The target was a DUF2853 family protein from Flavobacteriaceae.

Target sequence: MSKLDEKVGQYIEDVTKIVDKPDIDLLRKIAESMGPSIYNSDANTVASSDEEELKRVRKNFLVGKLGMEDSDKLNIAINAVIEKYGKSNRNKHRVVVYYLLTKYFNKEQVFK

Starting nanobody, numbered sequentially along the chain: EVQLVESGGGLVQAGGSLRLSCVASGIDIEFDRLAWYRQPPGNERDWVATILRKKTDYADSVKGRFTVSRDNAKNTLYLQMNSLEPEDTATYYCWDTDLIIWGQGTLVTVSS

The predicted pose of the binder on its target:
């Protein structure tokens, strides 16, 4: 079992607690696009209590990567995803956060 | 369009030095979580160094020899590599965490 397969297994485990039918192909494609950064503990989770972290998610992921127009609705989506994952969960995988946001805005084509 | 473009690679004798550059266009990288990774021939891409704001962090194998830095005015990430060894031979990539963007890579070859 590869290191990628182990990580994707962890992501599936978390997403299955949140949604009934996880899109496994999308999860894997997001993980693949992030490459070896998913193995780096400095970068592989999202610190949802860190306002600067969430501003980077809005600026770089939502606007930069997903091509969203910058607006207050982006913060609403970020907060909704954090709440769905679990506010108290200190181990929010970045791949899962990005997966949930990608689904929120129907931007799956960015990763195809 | 957002791009990261690495340069500065080449052939160098063991004990020598090189400075790699990663020029970002289409986005201001001042507050981004940026990193260098490297892929030795026939091996996986491994983490080298991260910079976020003023904080830097390094893989044990390069600590004391490599320095990551950023020039905000030039929108450029640097990797200063000193005391190069043959095992530092690799393609070096820069990475922006939330943009999920890799550069094209620049090859560093260290001869004995």
């Amino acid at each position: 079992m590869s290191k990628l397969d182990e990580k994707v297994g962890q992501y599936i485990e978390d997403v299955t607690k949140i949604v009934d039918k996880p899109d496994i192909d999308l999860l894997r494609k997001i993980a693949e696009s992030m490459g070896p950064s998913i193995y780096n503990s400095d970068a592989n989770t999202v610190a949802s209590s860190d306002e600067e972290e969430l501003k980077r998610v809005r600026k770089n992921f939502l606007v930069g990567k997903l091509g969203m127009e910058d607006s207050d609705k982006l913060n609403i989506a970020i907060n909704a995803v954090i709440e769905k994952y679990g506010k108290s969960n200190r181990n929010k995988h970045r791949v899962v956060v990005y997966y949930l946001l990608t689904k929120y805005f129907n931007k799956e084509q960015v990763f195809k | 369009e957002v791009q990261l473009v690495e340069s500065g690679g080449g052939l160098v004798q063991a004990g020598g030095s090189l400075r790699l550059s990663c020029v970002a266009s289409g986005i201001d990288i001042e507050f981004d979580r940026l990193a260098w990774y490297r892929q030795p021939p026939g091996n996986e891409r491994d983490w080298v160094a991260t910079i976020l704001r003023k904080k830097t962090d390094y893989a044990d194998s390069v600590k004391g020899r490599f320095t990551v830095s950023r020039d905000n005015a030039k929108n450029t990430l640097y990797l200063q590599m000193n005391s190069l060894e043959p095992e530092d031979t690799a393609t070096y990539y820069c990475w922006d965490t939330d943009l999920i963007i890799w550069g094209q890579g620049t090859l560093v070859t260290v001869s004995s």

All structures and binding effects described here were predicted from computer models, and none was measured.

The first mutant combined L52M in CDR2 with D98G and L99F in CDR3, and its modelled interaction was much weaker than that of the starting baseline. Binder L52 had rested against target R56, and binder L99 against target N60 and G64. Binder D98 had formed a salt bridge with target R94 and a hydrogen bond with target Y98, neither of which a glycine side chain could supply. The mutant could not be placed reliably, and no single replacement could be blamed.

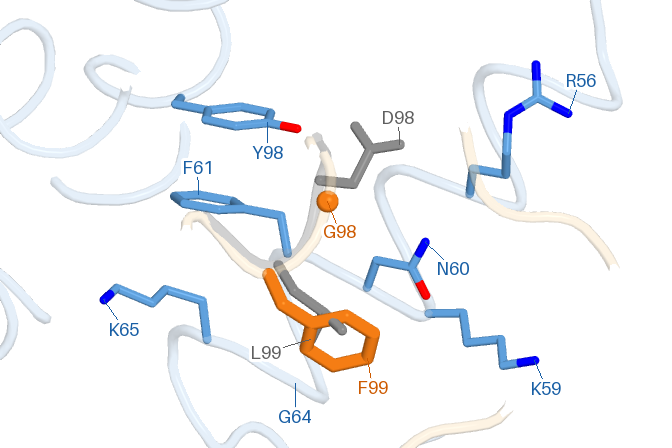
D98G and L99F near target R56, N60, G64 and Y98, with old side chains in gray, new ones in orange and target residues in blue. Throughout, dashed lines are the polar contacts of just the one model drawn; only those that persist from model to model count as bonds in the text.

D98N alone weakened the modelled interaction sharply, leaving no dependable complex. Asparagine kept roughly the shape of aspartate but lacked its charge, suggesting that the salt bridge to target R94 mattered in this baseline, despite the nearby negative charge of target E53.

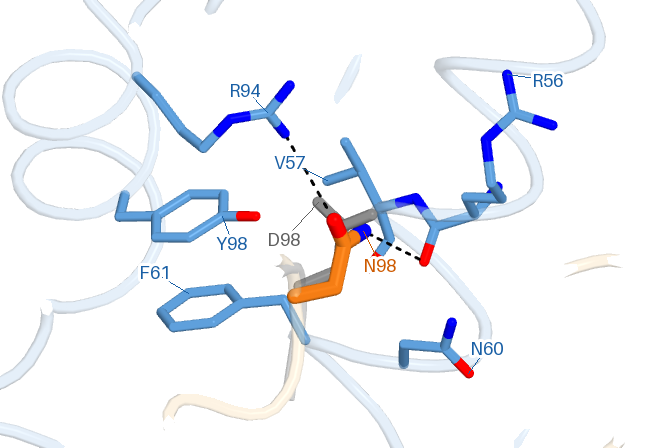
D98N beside target R56, N60, R94 and Y98.

With R33M in CDR1 and T97V in CDR3, the modelled interaction again became far weaker. Binder R33 had touched target A43 and paired with target E53, while binder T97 lay against target R94. Methionine removed a positive charge near target R56 and R94 but also gave up the salt bridge. That may have been a poor exchange, although the pose was too uncertain to tell.

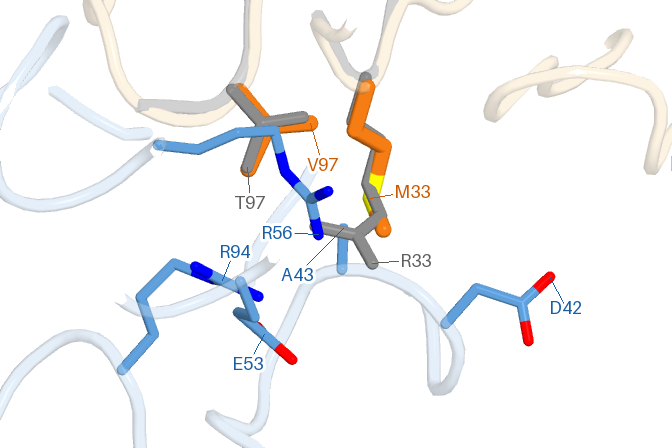
R33M and T97V with target A43, E53, R56 and R94.

L52Q, R53W and D98I together produced a large loss in the modelled interaction. No trustworthy pose emerged, but the chemistry ruled out the salt bridges from binder R53 to target E52 and from binder D98 to target R94. Isoleucine also brought a purely hydrophobic side chain to a highly charged patch.

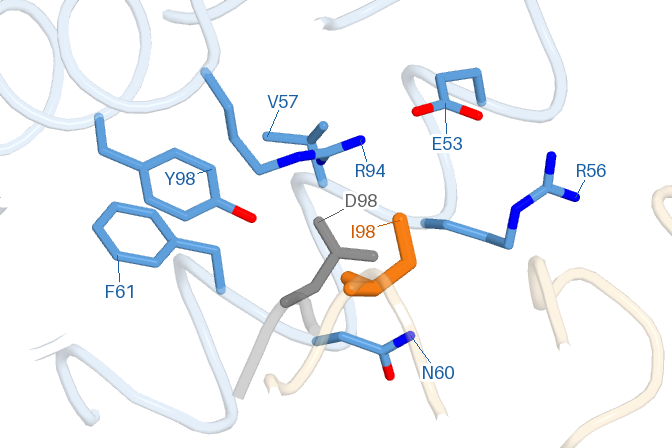
D98I among target E53, R56, R94 and Y98.

The mutant carrying F31D, L99W and I100A had a much weaker modelled interaction and no well-defined binding mode. Binder F31, in CDR1, had hydrogen-bonded to target R56 through the backbone. Binder I100, in CDR3, had nestled among target S33, M34, F61, K65, Y98 and F111. Alanine probably left this largely hydrophobic pocket underfilled, though the bulky tryptophan next door or the new charge at position 31 could also have contributed.

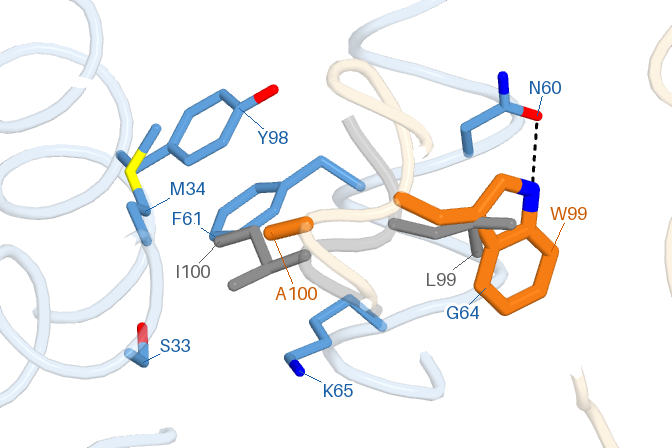
I100A and L99W with target M34, F61, G64, K65 and Y98.

A steep weakening of the modelled interaction followed F31Y, L52G and D98T. These replacements added a hydroxyl to the CDR1 ring, removed the leucine lying against target R56 and took away the charge facing target R94. The complex was unresolved, so their separate effects remained unknown.

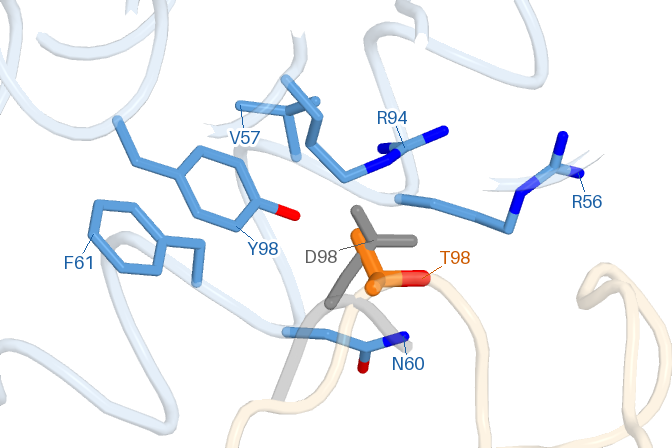
D98T near target R56, N60, R94 and Y98.

R33K with L99M made the modelled interaction weaker. Binder K33 hydrogen-bonded to the backbone of target D42, but it lost the arginine's contacts with target E53 and A43 and stayed near the positive target R94. Binder M99 touched target N60 and G64, as leucine had. Elsewhere, binder D98 gained a salt bridge to target R56, while binder F31 lost its backbone bond to that residue. Positive charge alone thus seemed insufficient to reproduce what arginine did at position 33.

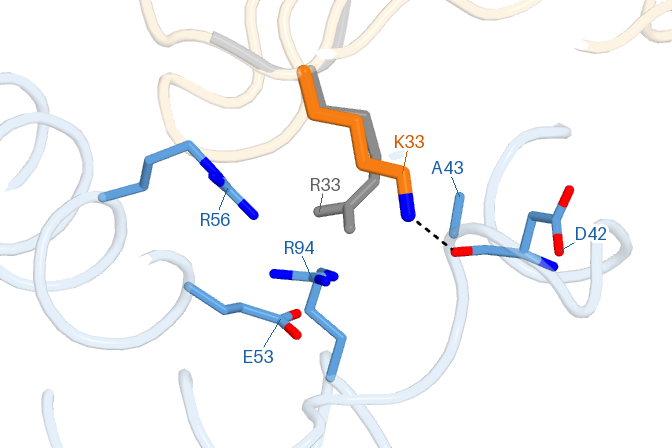
R33K with target D42, A43, E53, R56 and R94.

On its own, D98F left the modelled interaction far weaker, with no credible pose. A large nonpolar ring could neither pair with target R94 nor preserve the side-chain hydrogen bond to target Y98, and it may have crowded the site.

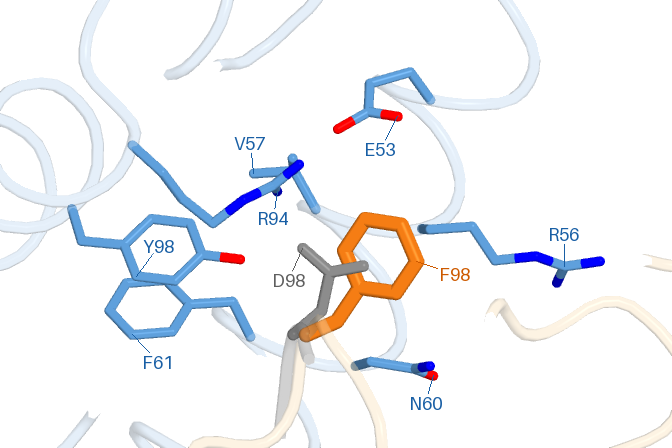
D98F among target R56, N60, F61, R94 and Y98.

Combining D32H in CDR1 with D98G and L99M strengthened the modelled interaction, and this mutant became the baseline. Binder H32 gave up the aspartate's salt bridge to target K59, but kept the hydrogen bond to target N60 and also lay against it. Binder M99 contacted target G64 and K65 and gained a backbone hydrogen bond to K65. The backbone bond of binder F31 moved from target R56 to N60, and that of binder D28 to target K59 disappeared.

Binder G98 only grazed the target, having lost the salt bridge to target R94 but also the proximity of like charges at target E53. The new contacts on neighbouring residues may have compensated, so aspartate was evidently not indispensable in every setting. None of the replacements could be credited individually.

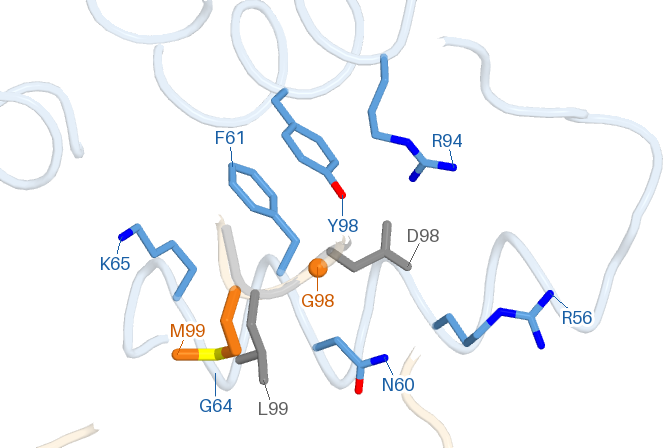
D98G and L99M with target N60, G64, K65, R94 and Y98.

Against this new baseline, R33N with L52Y gave a much weaker modelled interaction. Asparagine could not maintain the salt bridge to target E53, and tyrosine put a larger group where leucine had met target R56. Either might explain why the binder no longer settled convincingly.

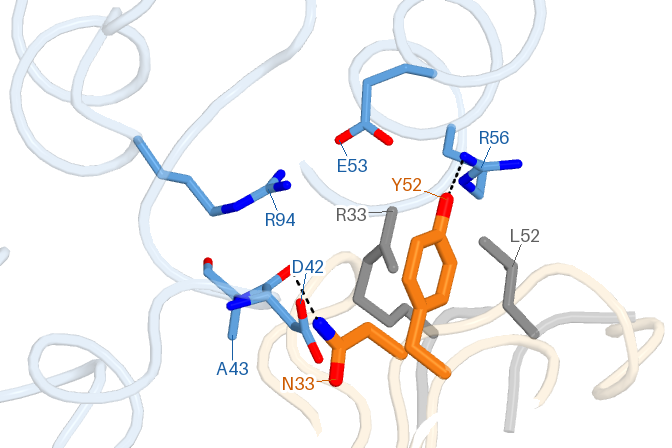
R33N and L52Y near target E53, R56 and R94.

The modelled interaction also weakened greatly with R33L, T97D and I100Y. The salt bridge to target E53 was again forfeited, a charge replaced the threonine against target R94, and a bulky ring replaced the isoleucine in the pocket around target M34 and F61. Without a reliable structure, it was unclear whether binder D97 could pair with target R94.

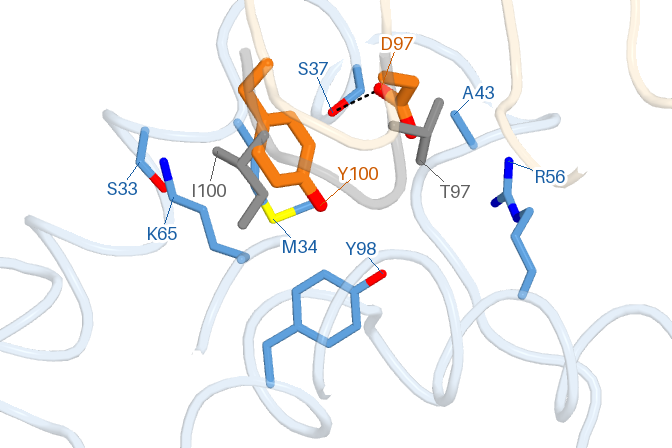
I100Y and T97D with target S33, M34, A43, K65 and Y98.

F31L, made alone, weakened the modelled interaction. Binder F31 had formed a backbone hydrogen bond to target N60, whereas leucine merely brushed target R56 and N60. Since leucine offered the same backbone groups, the ring may have helped indirectly, by holding CDR1 in position.

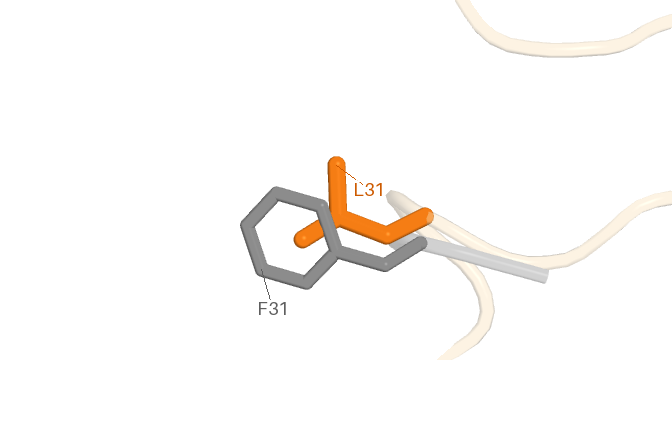
F31L, with no target residue close enough to be drawn.

Pairing W95K in CDR3 with the reversion G98D resulted in a weaker modelled interaction. Binder K95 still touched target M34 and hydrogen-bonded to target S37, but lacked the broad face that tryptophan had laid against both. Binder D98 made hydrogen bonds to target N60 and Y98 without regaining the salt bridge to target R94, and binder I100 lost contact with target F61. Poorer hydrophobic packing was a plausible cause.

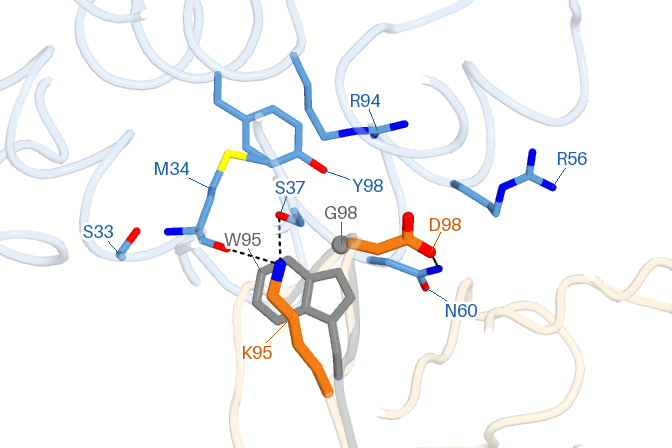
G98D and W95K with target M34, S37, R56, N60 and Y98.

Under F31H and I100G, the modelled interaction became far weaker and the pose indeterminate. Glycine removed the whole side chain from the pocket lined by target M34, F61, Y98 and F111. This fitted the other losses involving binder I100, although the change at the sensitive position 31 clouded the attribution.

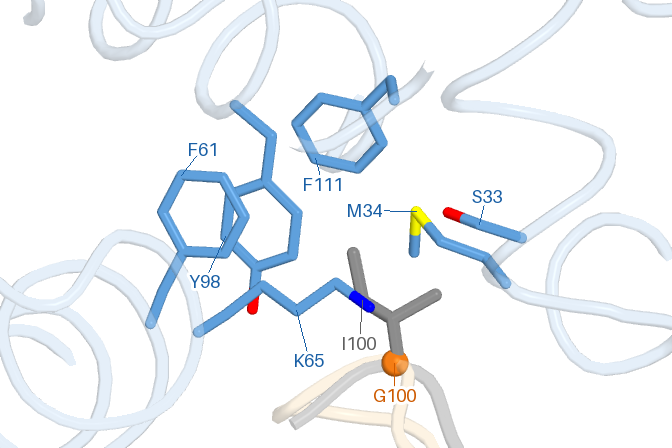
I100G with target M34, F61, Y98 and F111.

The single CDR2 replacement D57S made the modelled interaction stronger and was carried into the baseline. Binder D57 had sat close to another negative charge, target D42, whereas serine hydrogen-bonded to it. A small neutral hydroxyl had apparently turned a repulsion into an attraction.

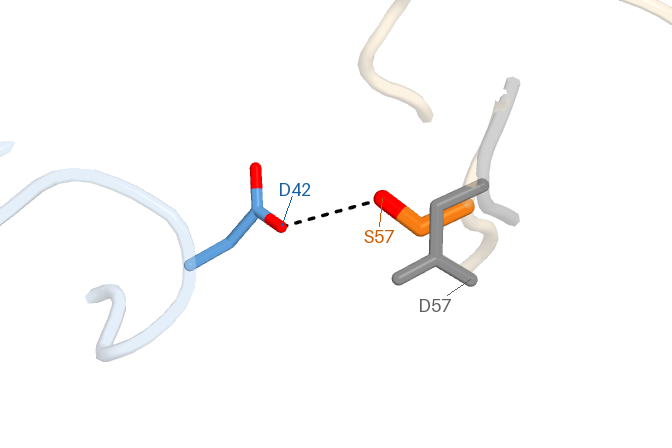
D57S beside target D42.

T97V together with G98D gave a stronger modelled interaction, and both were retained. Valine, similar in shape to threonine but nonpolar, kept the contact with target R94 and added one with target A43. Binder D98 lay against target R56, N60 and F61, hydrogen-bonded to target N60 and Y98, and this time recovered the salt bridge to target R94. Both replacements had appeared in mutants that fared worse, so their value may have depended on the accompanying residues.

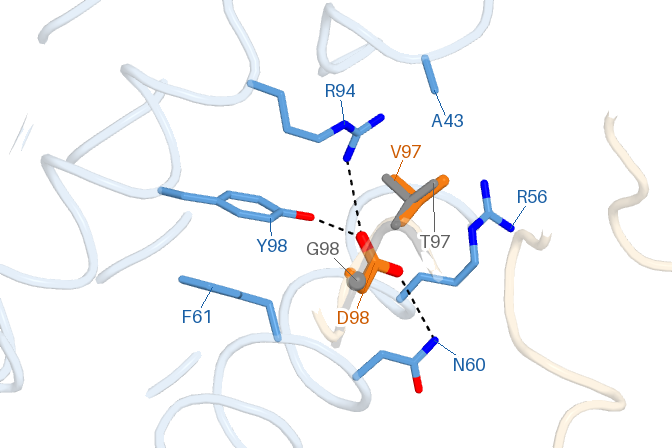
G98D and T97V with target A43, R56, N60, R94 and Y98.

V97I with M99A greatly weakened the modelled interaction. Binder I97 kept target A43 but lost target R94, and binder A99 made only glancing contact where methionine had rested on target G64 and K65 and formed a backbone hydrogen bond. Binder R33 gained contacts with target D42 and A43, but binder R45 lost target P36, and binder W47 and T50 lost target D42. These distant changes suggested that the whole nanobody had shifted.

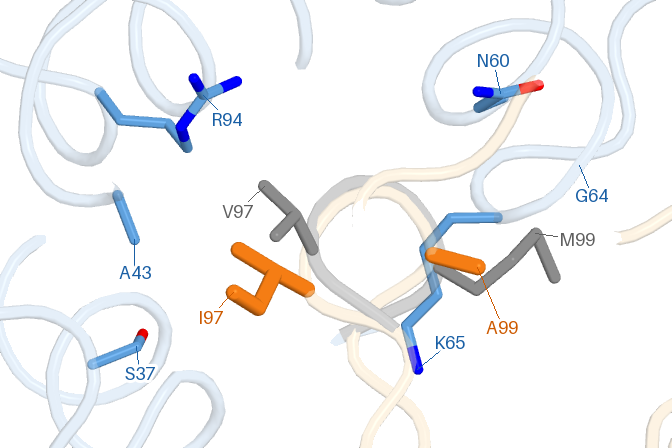
V97I and M99A with target A43, N60, G64, K65 and R94.

The best design overall carried D32H, D57S, T97V and L99M, with D98 restored. Its interface was confidently predicted, and its modelled interaction was much stronger than that of the starting nanobody.

Final sequence: EVQLVESGGGLVQAGGSLRLSCVASGIDIEFHRLAWYRQPPGNERDWVATILRKKTSYADSVKGRFTVSRDNAKNTLYLQMNSLEPEDTATYYCWDVDMIIWGQGTLVTVSS

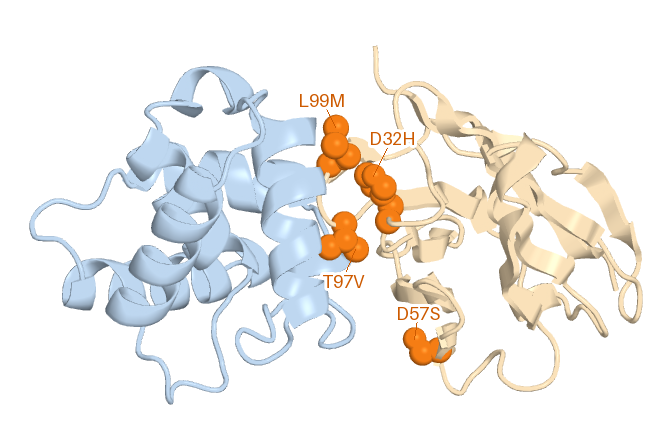
The final complex, with the target in pale blue, the binder in pale orange and side chains that differ from the start as orange spheres.

Overall, the predictions favored a binder whose CDR3 combined hydrophobic packing with a well-placed charge. Binder I100 filled the pocket around target M34, F61 and F111, W95 covered target M34 and S37, V97 met target A43 and R94, and M99 lay along target G64 and K65, although these positions were only changed in combination. At binder position 98, the preferred residue was an aspartate paired with target R94. Glycine was tolerated in one setting, whereas asparagine and phenylalanine each caused a large predicted loss.

Around this core, the models favored binder R33 opposite target E53, F31 and H32 at target N60, L52 against target R56, and a small neutral hydrogen-bond donor at position 57 facing target D42. Framework residues Y37, R45, W47 and W102, never varied, covered the target surface from S33 to D42. The predictions argued against placing an acid beside target D42, replacing binder R33 or F31, or substantially shrinking or enlarging the hydrophobic side chains of CDR3.